The target is the mycothiol-dependent maleylpyruvate isomerase metal-binding domain-containing protein from Streptosporangiales, possibly a single domain of it.

Target sequence: MTIDIREAYRRTLDDFGALVHRIRPEQWENKTPCVDWDVRALVNHVVGENRWAPELLAGRNVADLGDALDGDLLGDDPLKAFDTSAVAAAQAAGDERSLTCVVHLSFGDVRGEEYITELFADALIHTWDLARAIGADERLDPELVEACAAWFARAEEGYRQAGVIGEQQPVASGTDSQTRLLASWGRRS

Starting nanobody, numbered sequentially along the chain: QVQLVESGGGLVQAGGSLRLSCAASGIDVSLYKMAWYRQDPGKQRALVARIGIGGSITYDDSVKGRFTISRDNAKNTVHLQMNSLKPEDTAVYYCNAHGHLSFGYYWGQGTQVTVSS

Folding the sequences together gives this model.
């Protein structure tokens, strides 16, 4: 039976949050697999997506918020900023009405279910990015990996044709589900 | 299909000016954070200027007062006016669009700017 996408998203935010709480003070400037982001910038990105989720699921347009969620969202208490935003995002996504609402994204309108699935996938891949950056265990929850891979197998061609995701990485001799998923998202693990 | 196509690069004497253009297709530039980055020889790509969805602008300190980013929503283009050019501004300049998530993060092919002393 396929995992509930709202549960997958919440669990992924919990896993990312566990890593955030383990970041040592000296590690916030560590490089990540995201070439443009250190650890602080990566966490700020995820907090930004968490802050956007309740607004977009409520039907607001990107233009309605404009620059409101730009810049430093972490402030002087990054852990609280993450925890607060993650609770709000998971709560908004957990509303059953969120699955069928229309979400207005920069690249078009989607149903809320699709948006929540994209949020889940983004957070899952970034959980690996953060784990790599802070030297933590890089193994993702295998059930979440399988759920993401199953969805992405159906969606991948469309996203690549639209130019939404990066180029695929070659699959190394390891063929496990996580290595294949990360390579599909442009990561070398 | 999203494309960002840069133009306006070239060779210019120090103290001169260039105007870079980025023509976008497949996205609406008014709904993206639009930016110019540059890659100096042997270095990582670095932010030069960014214009937010609501119009807020950020410049790298090294170009502040000399460069101006602008966006023309009607023509779906972004520009970088580069004045008082220095040899240190020599780089490949890239247009970038950043939407939401890891999706909607697009790069152009780059345009070479060479400033001779």
């Amino acid at each position: 039976m396929t995992i509930d996408i709202r549960e997958a998203y919440r669990r992924t935010l919990d896993d990312f949050g566990a890593l955030v709480h383990r970041i040592r003070p000296e590690q916030w400037e560590n490089k990540t697999p995201c070439v443009d982001w250190d650890v602080r910038a990566l966490v700020n990105h995820v907090v930004g997506e968490n802050r956007w989720a309740p607004e977009l699921l409520a039907g607001r347009n990107v233009a309605d918020l404009g620059d409101a969620l730009d810049g430093d969202l972490l402030g002087d208490d990054p852990l609280k900023a993450f925890d607060t935003s993650a609770v709000a995002a998971a709560q908004a996504a957990g509303d059953e009405r969120s699955l069928t609402c229309v979400v207005h994204l920069s690249f078009g309108d989607v149903r809320g279910e699709e948006y929540i699935t994209e949020l889940f996938a983004d957070a899952l891949i970034h959980t690996w990015d953060l784990a790599r950056a802070i030297g933590a265990d890089e193994r993702l929850d295998p059930e979440l990996v399988e759920a993401c891979a199953a969805w992405f197998a159906r969606a991948e061609e469309g996203y690549r044709q639209a130019g939404v995701i990066g180029e695929q990485q070659p699959v190394a001799s390891g063929t496990d589900s996580q290595t294949r998923l990360l390579a599909s998202w442009g990561r070398r693990s | 299909q999203v494309q960002l196509v840069e133009s306006g690069g070239g060779l210019v004497q120090a103290g001169g000016s260039l105007r870079l253009s980025c023509a976008a297709s497949g996205i609406d530039v008014s709904l993206y954070k639009m930016a110019w980055y540059r890659q100096d020889p042997g270095k990582q790509r670095a932010l030069v200027a960014r214009i937010g969805i609501g119009g807020s602008i950020t410049y790298d300190d090294s170009v502040k007062g000399r460069f101006t980013i602008s966006r023309d929503n009607a023509k779906n283009t972004v520009h970088l006016q580069m004045n008082s050019l220095k040899p240190e501004d020599t780089a490949v300049y890239y247009c970038n669009a950043h939407g939401h998530l890891s999706f909607g993060y697009y790069w152009g092919q780059g345009t070479q700017v060479t400033v001779s002393s």

All structures here were computed, and each statement about binding is a prediction drawn from a modeled interface, with nothing measured.

The first mutant changed Leu31 to Lys in CDR1 and Ser102 to Gly in CDR3. Leu31 had rested against the target's Ser106, with a backbone hydrogen bond to it, and Ser102 had hydrogen-bonded to the target's Asp122 and His126. The pair scored below the starting design. Lys31 kept the Ser106 contacts and reached the target's Val62, while Gly102 retained only a backbone bond to Asp122. Removing the side chain at 102 may have been the cost, but neither substitution was tested alone.

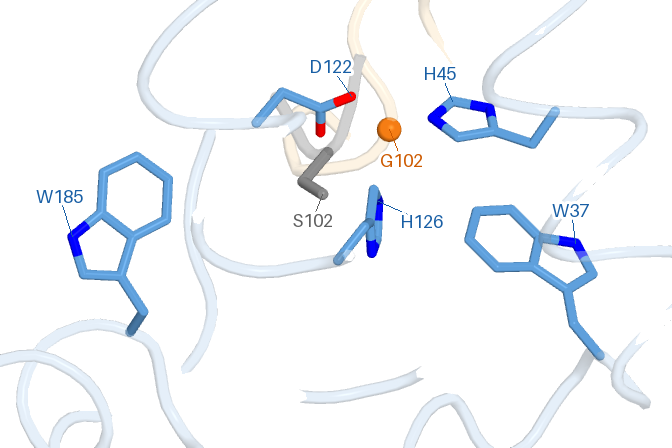
Ser102 to Gly near the target's Asp122 and His126, with the old side chain in gray, the new residue in orange and target residues in blue. Throughout, dashed lines are the polar contacts of just the one model drawn; the discussion ignores those that don't recur across predictions.

In CDR2, Gly54, whose backbone bonded to Asp67 in a target loop, was changed to Lys. By the model, this mutant was less likely to bind. Lys54 kept that bond, lay against the target's Gly66 and Asp67, and bonded to the backbone of its Ala63. These added contacts do not explain the drop, though the turn may need glycine's backbone freedom.

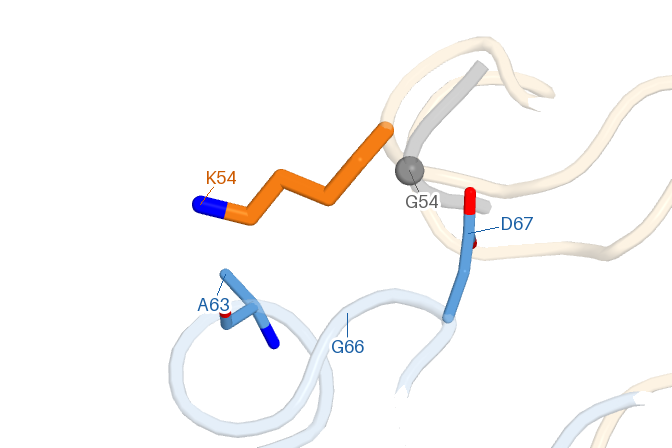
Gly54 to Lys beside the target's Ala63, Gly66 and Asp67.

Tyr32 to Glu was combined with Leu101 to Arg. Tyr32, in CDR1, had leaned on the target's Ser106. Leu101, in CDR3, had sat among the target's helical residues Glu49, Glu118 and Leu119, with a backbone bond to Glu49. The combination was predicted to be very harmful, and the model could not place the nanobody reliably. Either position may have needed its uncharged, largely nonpolar side chain, despite the acidic groups around Leu101.

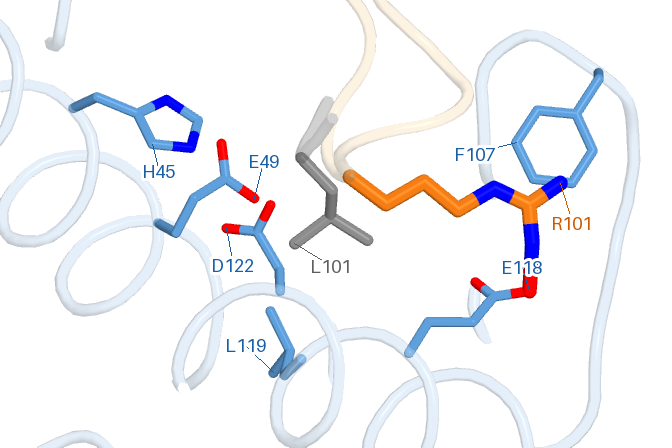
Leu101 to Arg among the target's Glu49, Glu118, Leu119 and Asp122.

Ser56 in CDR2, which bonded to the target's Asp67 through both backbone and side chain, was replaced with Gln. The substitution was predicted to be harmless but no improvement, so Ser56 stayed. Gln56 kept the backbone bond and lay against Asp67 in place of the side-chain bond, suggesting that the backbone mattered most here.

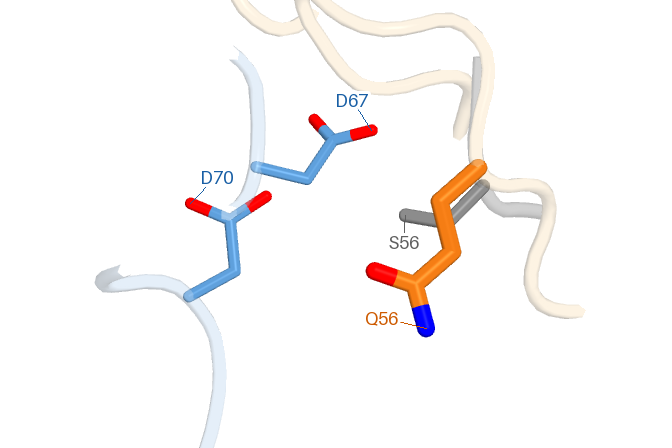
Ser56 to Gln near the target's Asp67 and Asp70.

A single substitution, Tyr32 to Arg, replaced the ring that lay against the target's Ser106. It was expected to hurt binding. Arg32 only grazed the target's Ser106 and Phe107, and the nanobody's Ser102 lost its backbone bond to Asp122. A new salt bridge from Lys33 to the target's Asp70 and contact between His100 and the target's Leu105 did not compensate. The flat ring probably fitted this loop better than a flexible, charged chain.

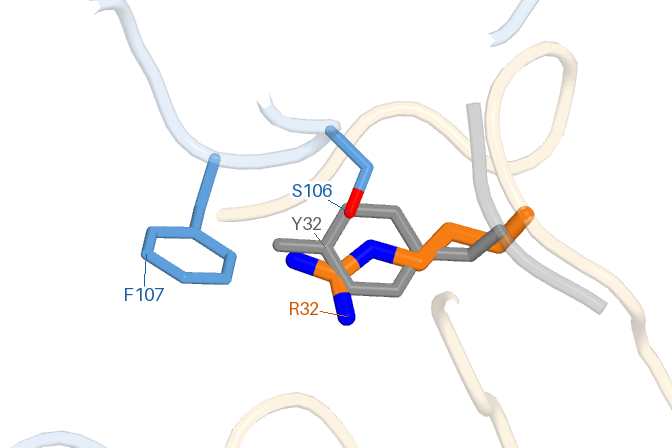
Tyr32 to Arg beside the target's Ser106 and Phe107.

Within CDR3, His100 was changed to Gln and Phe103 to Met. His100 had touched the target's Trp52 and Val62, and Phe103 its Phe107, Glu118, Val164 and Trp185. This mutant scored above the starting design and became the best design so far. Gln100 lay against the target's Leu56 and Leu105 and hydrogen-bonded to both the backbone and side chain of Ser106. Met103 settled against the target's Phe107, Tyr159 and Val164. Salt bridges also formed from Lys33 to the target's Asp70 and from framework Arg45 to its Asp36, although Leu101 lost its packing against Glu49. The amide's bonds and a more adaptable hydrophobic chain could both have contributed.

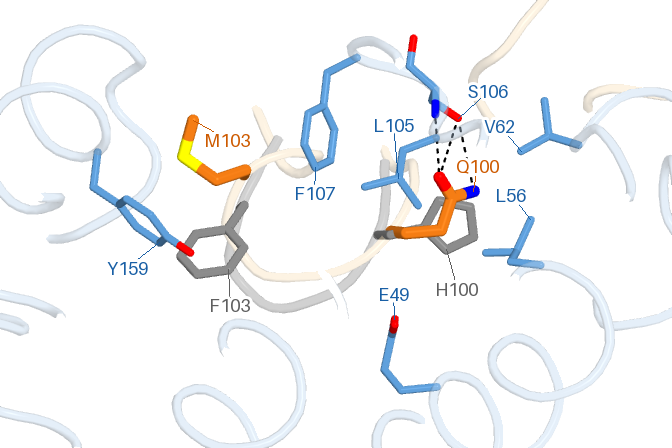
His100 to Gln and Phe103 to Met, with the target's Leu56, Leu105, Ser106, Phe107 and Tyr159.

On that background, Tyr32 to Gln was paired with Leu101 to Phe. Tyr32 had contacted the target's Ser106, while Leu101 had nestled against its Tyr115, Glu118 and Leu119 and kept the backbone bond to Glu49. The model rated this mutant far less likely to bind and found no dependable binding position. A rigid ring might have crowded the space at 101, but the loss of Tyr32 could equally have been responsible.

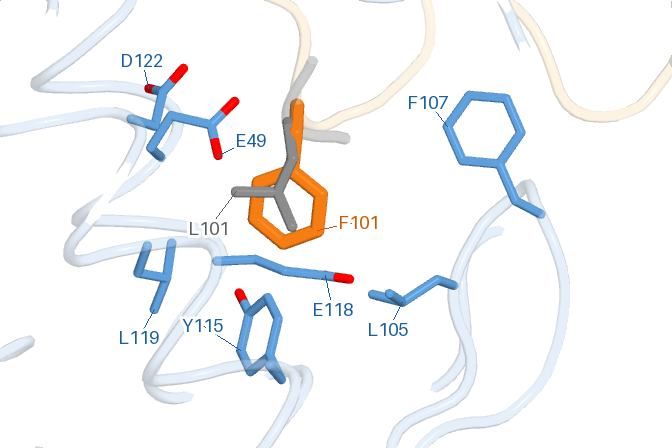
Leu101 to Phe among the target's Glu49, Tyr115, Glu118 and Leu119.

Another mutant carried Lys33 to Arg in CDR1 and Met103 to Leu. Lys33 had formed a salt bridge with the target's Asp70, and Met103 had touched its Phe107, Tyr159 and Val164. Together the substitutions were predicted to be helpful, and both were carried forward. Arg33 touched Asp70 without the salt bridge, and Leu103 kept only Phe107 and Tyr159. The contacts therefore did not account for the gain, although the less flexible leucine may have been easier to hold in place.

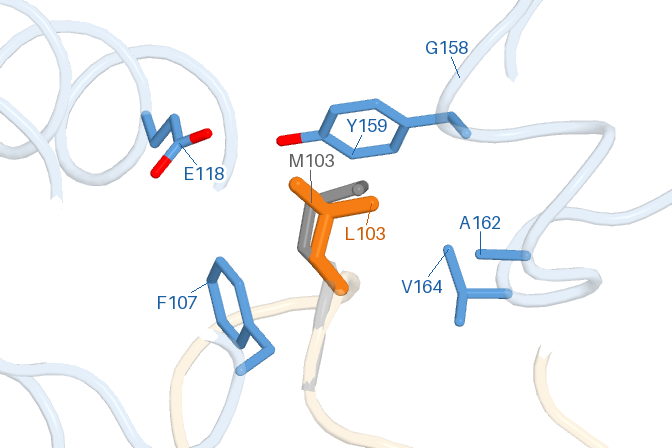
Met103 to Leu near the target's Phe107, Tyr159 and Val164.

Tyr32 to Gln was then tried alone. In the best design so far, the tyrosine lay on the target's Ser106 and bonded to the backbone of Phe107. The mutant scored far below that design. Gln32 bonded to the Ser106 backbone instead, and Arg45 lost its salt bridge to the target's Asp36. Leu101 regained packing against the target's Glu49 and Ser102 bonded to its His126, without offsetting the loss. As with Arg, a polar chain apparently could not replace the ring, which may also explain the earlier pairing with Phe101.

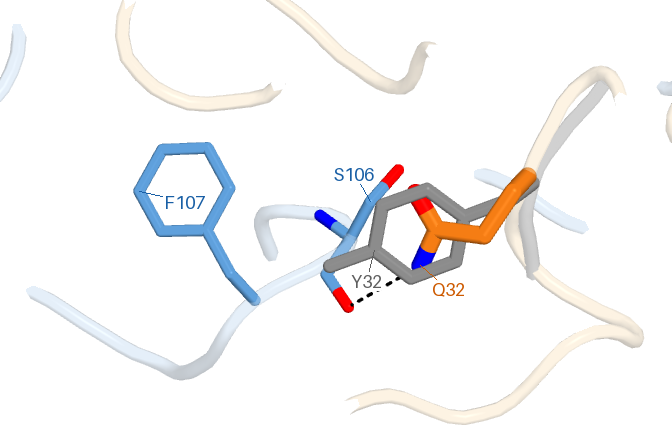
Tyr32 to Gln beside the target's Ser106 and Phe107.

Gly99 to Arg and Ser102 to Asn were introduced together in CDR3. Gly99 had only brushed the target's Ser106, while Ser102 had bonded to its Asp122 and touched Tyr159. The pair was expected to hurt greatly, and no trustworthy complex emerged. There may have been no room for arginine at 99, though the effect of Asn102 could not be separated.

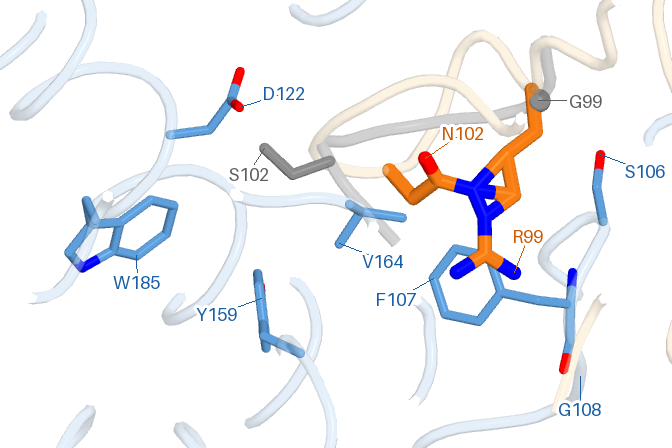
Gly99 to Arg and Ser102 to Asn, laid onto the earlier design's pose, with the target's Ser106, Phe107, Asp122 and Tyr159.

Gly99 was next changed to His, along with Leu103 to Tyr. The glycine had made only slight contact with the target's Ser106, and the leucine had rested on its Phe107 and Tyr159. This mutant was much less likely to bind, by the model. His99 pressed against Ser106 and Phe107, while Tyr103 contacted the target's Glu118, Tyr159 and Val164. Elsewhere, Leu31 left the target's Val62, and Tyr32 and Gln44 lost their bonds to the backbone of its Phe107 and Val35, respectively. Added bulk at either position may have shifted the nanobody on its site.

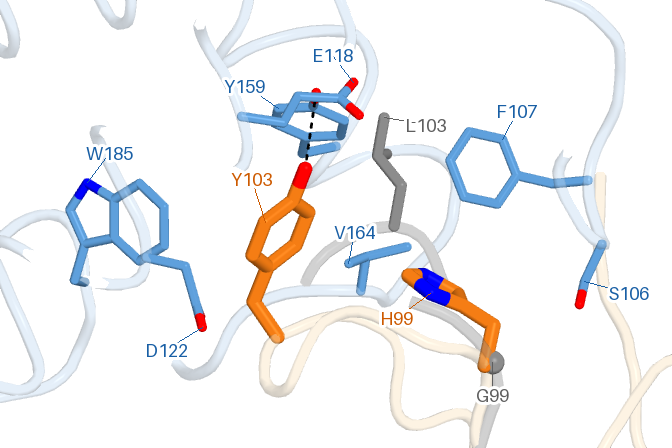
Gly99 to His and Leu103 to Tyr, with the old binder laid onto the new pose, near the target's Ser106, Phe107, Tyr159 and Val164.

Gly52 in CDR2, at the fringe of contact with the target's Asp67 and Asp70, was changed to Ser. A large harmful effect was predicted. Ser52 made no closer contact, and the nanobody's Ile53, Gly55 and Ser56 all lost their backbone bonds to Asp67. Even a small side chain seemed to disturb the turn that cradled this aspartate.

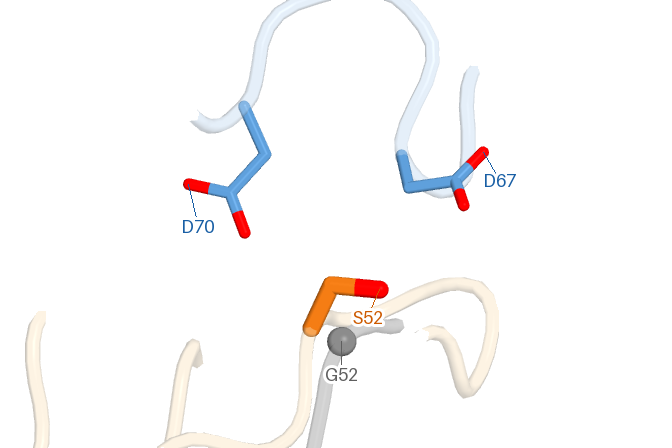
Gly52 to Ser near the target's Asp67 and Asp70.

Leu103 to Pro was combined with Tyr105 to Asn, also in CDR3. Leu103 had contacted the target's Phe107 and Tyr159, and Tyr105 its Trp37. The result scored far below the best design so far. Pro103 just skimmed the target's Val164, and Asn105 had no lasting contact. Both substitutions gave up packing against aromatic residues, and proline may also have distorted the loop.

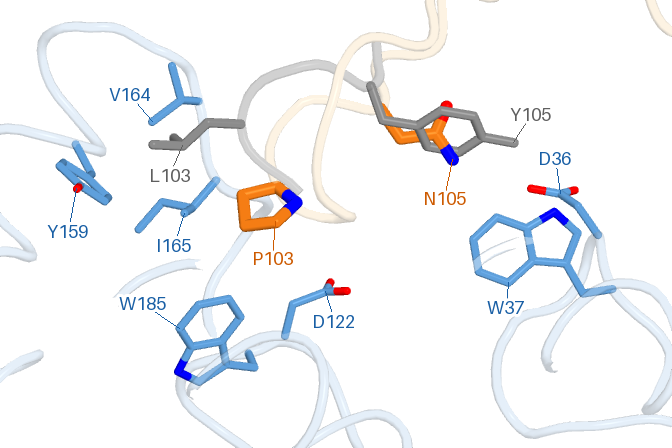
Leu103 to Pro and Tyr105 to Asn, with the target's Trp37, Tyr159 and Val164.

Ser102, which bonded to the target's Asp122 and touched Tyr159, was replaced with Arg. This substitution was expected to help and was kept. Arg102 gave up the Asp122 bond, stretched along the target's Tyr159 and Val164, and bonded to the Val164 backbone. Leu101 again packed against the target's Glu49, and Tyr105 bonded to its Asp36. With no salt bridge from Arg102, the benefit probably came from its length and hydrogen-bonding tip, a reach that Gly, Ser and Asn lack.

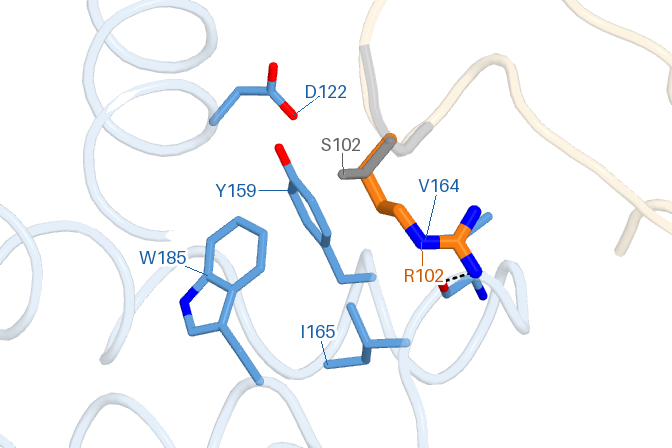
Ser102 to Arg near the target's Asp122, Tyr159 and Val164.

Leu101 to Met was then paired with Leu103 to Ala. Leu101 had filled the space among the target's Glu49, Tyr115, Glu118, Leu119 and Asp122, and Leu103 had lain against its Phe107 and Tyr159. The model judged the mutant far less likely to bind. Met101 lost Tyr115 and the backbone bond to Glu49, and Ala103 reached only Phe107. Arg102 gained contact with Phe107 and a salt bridge to Glu118, but Ile53 left the target's Trp52, and Gln100 lost its contact with Leu56 and its bond to the Ser106 backbone. Poorer filling at either position may have loosened the interface.

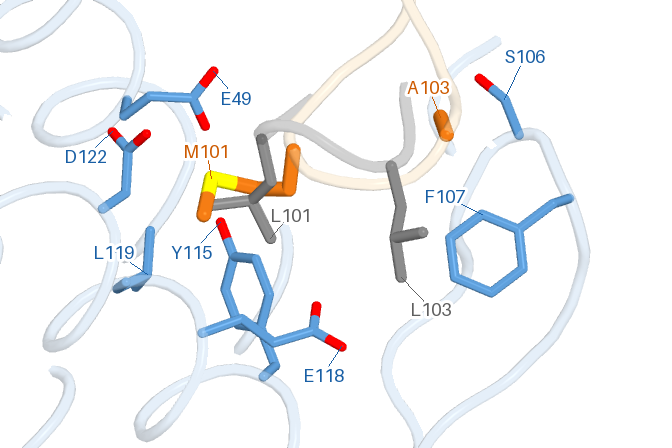
Leu101 to Met and Leu103 to Ala, with the target's Glu49, Phe107, Tyr115, Glu118 and Leu119.

The best design overall carried Lys33 to Arg, His100 to Gln, Ser102 to Arg and Phe103 to Leu. It scored far above the starting nanobody, with a confidently modeled interface.

Final sequence: QVQLVESGGGLVQAGGSLRLSCAASGIDVSLYRMAWYRQDPGKQRALVARIGIGGSITYDDSVKGRFTISRDNAKNTVHLQMNSLKPEDTAVYYCNAHGQLRLGYYWGQGTQVTVSS

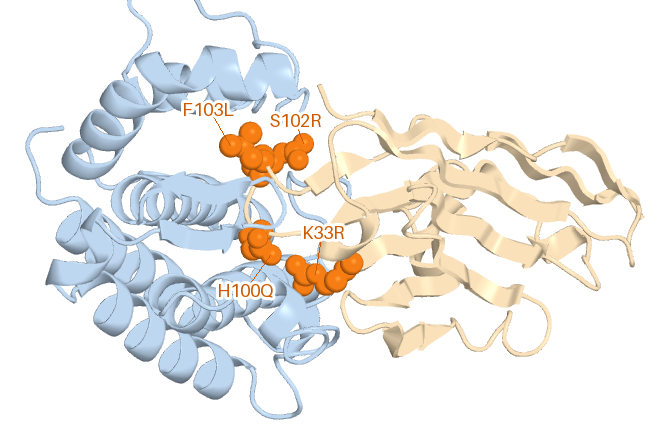
The final complex, with the target in pale blue, the nanobody in pale orange and the side chains that differ from the start as orange spheres.

For this target, the predictions favored a CDR3 with Leu101 set among the target's helices, a medium-sized hydrophobic residue at 103 against its Phe107 and Tyr159, an amide at 100 bonding to its Ser106, and Arg102 reaching its Val164. Of these positions, only 102 was tested alone. They also favored the Tyr32 ring against the target's Ser106 and a CDR2 turn with Gly52 and Gly54 that presented its backbone to Asp67, while position 56 accepted Ser or Gln. At the edges, Arg33 and Arg50 met the target's Asp70, and Arg45, Tyr105 and Trp107 met its Asp36.

The clearest changes to avoid were flexible polar or charged replacements for Tyr32 and added side chains at 52 or 54. Paired substitutions also argued, less directly, against bulk at 99, replacing Leu101 or Tyr105, and Ala, Pro or Tyr at 103. Although the site was rich in acidic residues, extra positive charge was no general route to better predicted binding.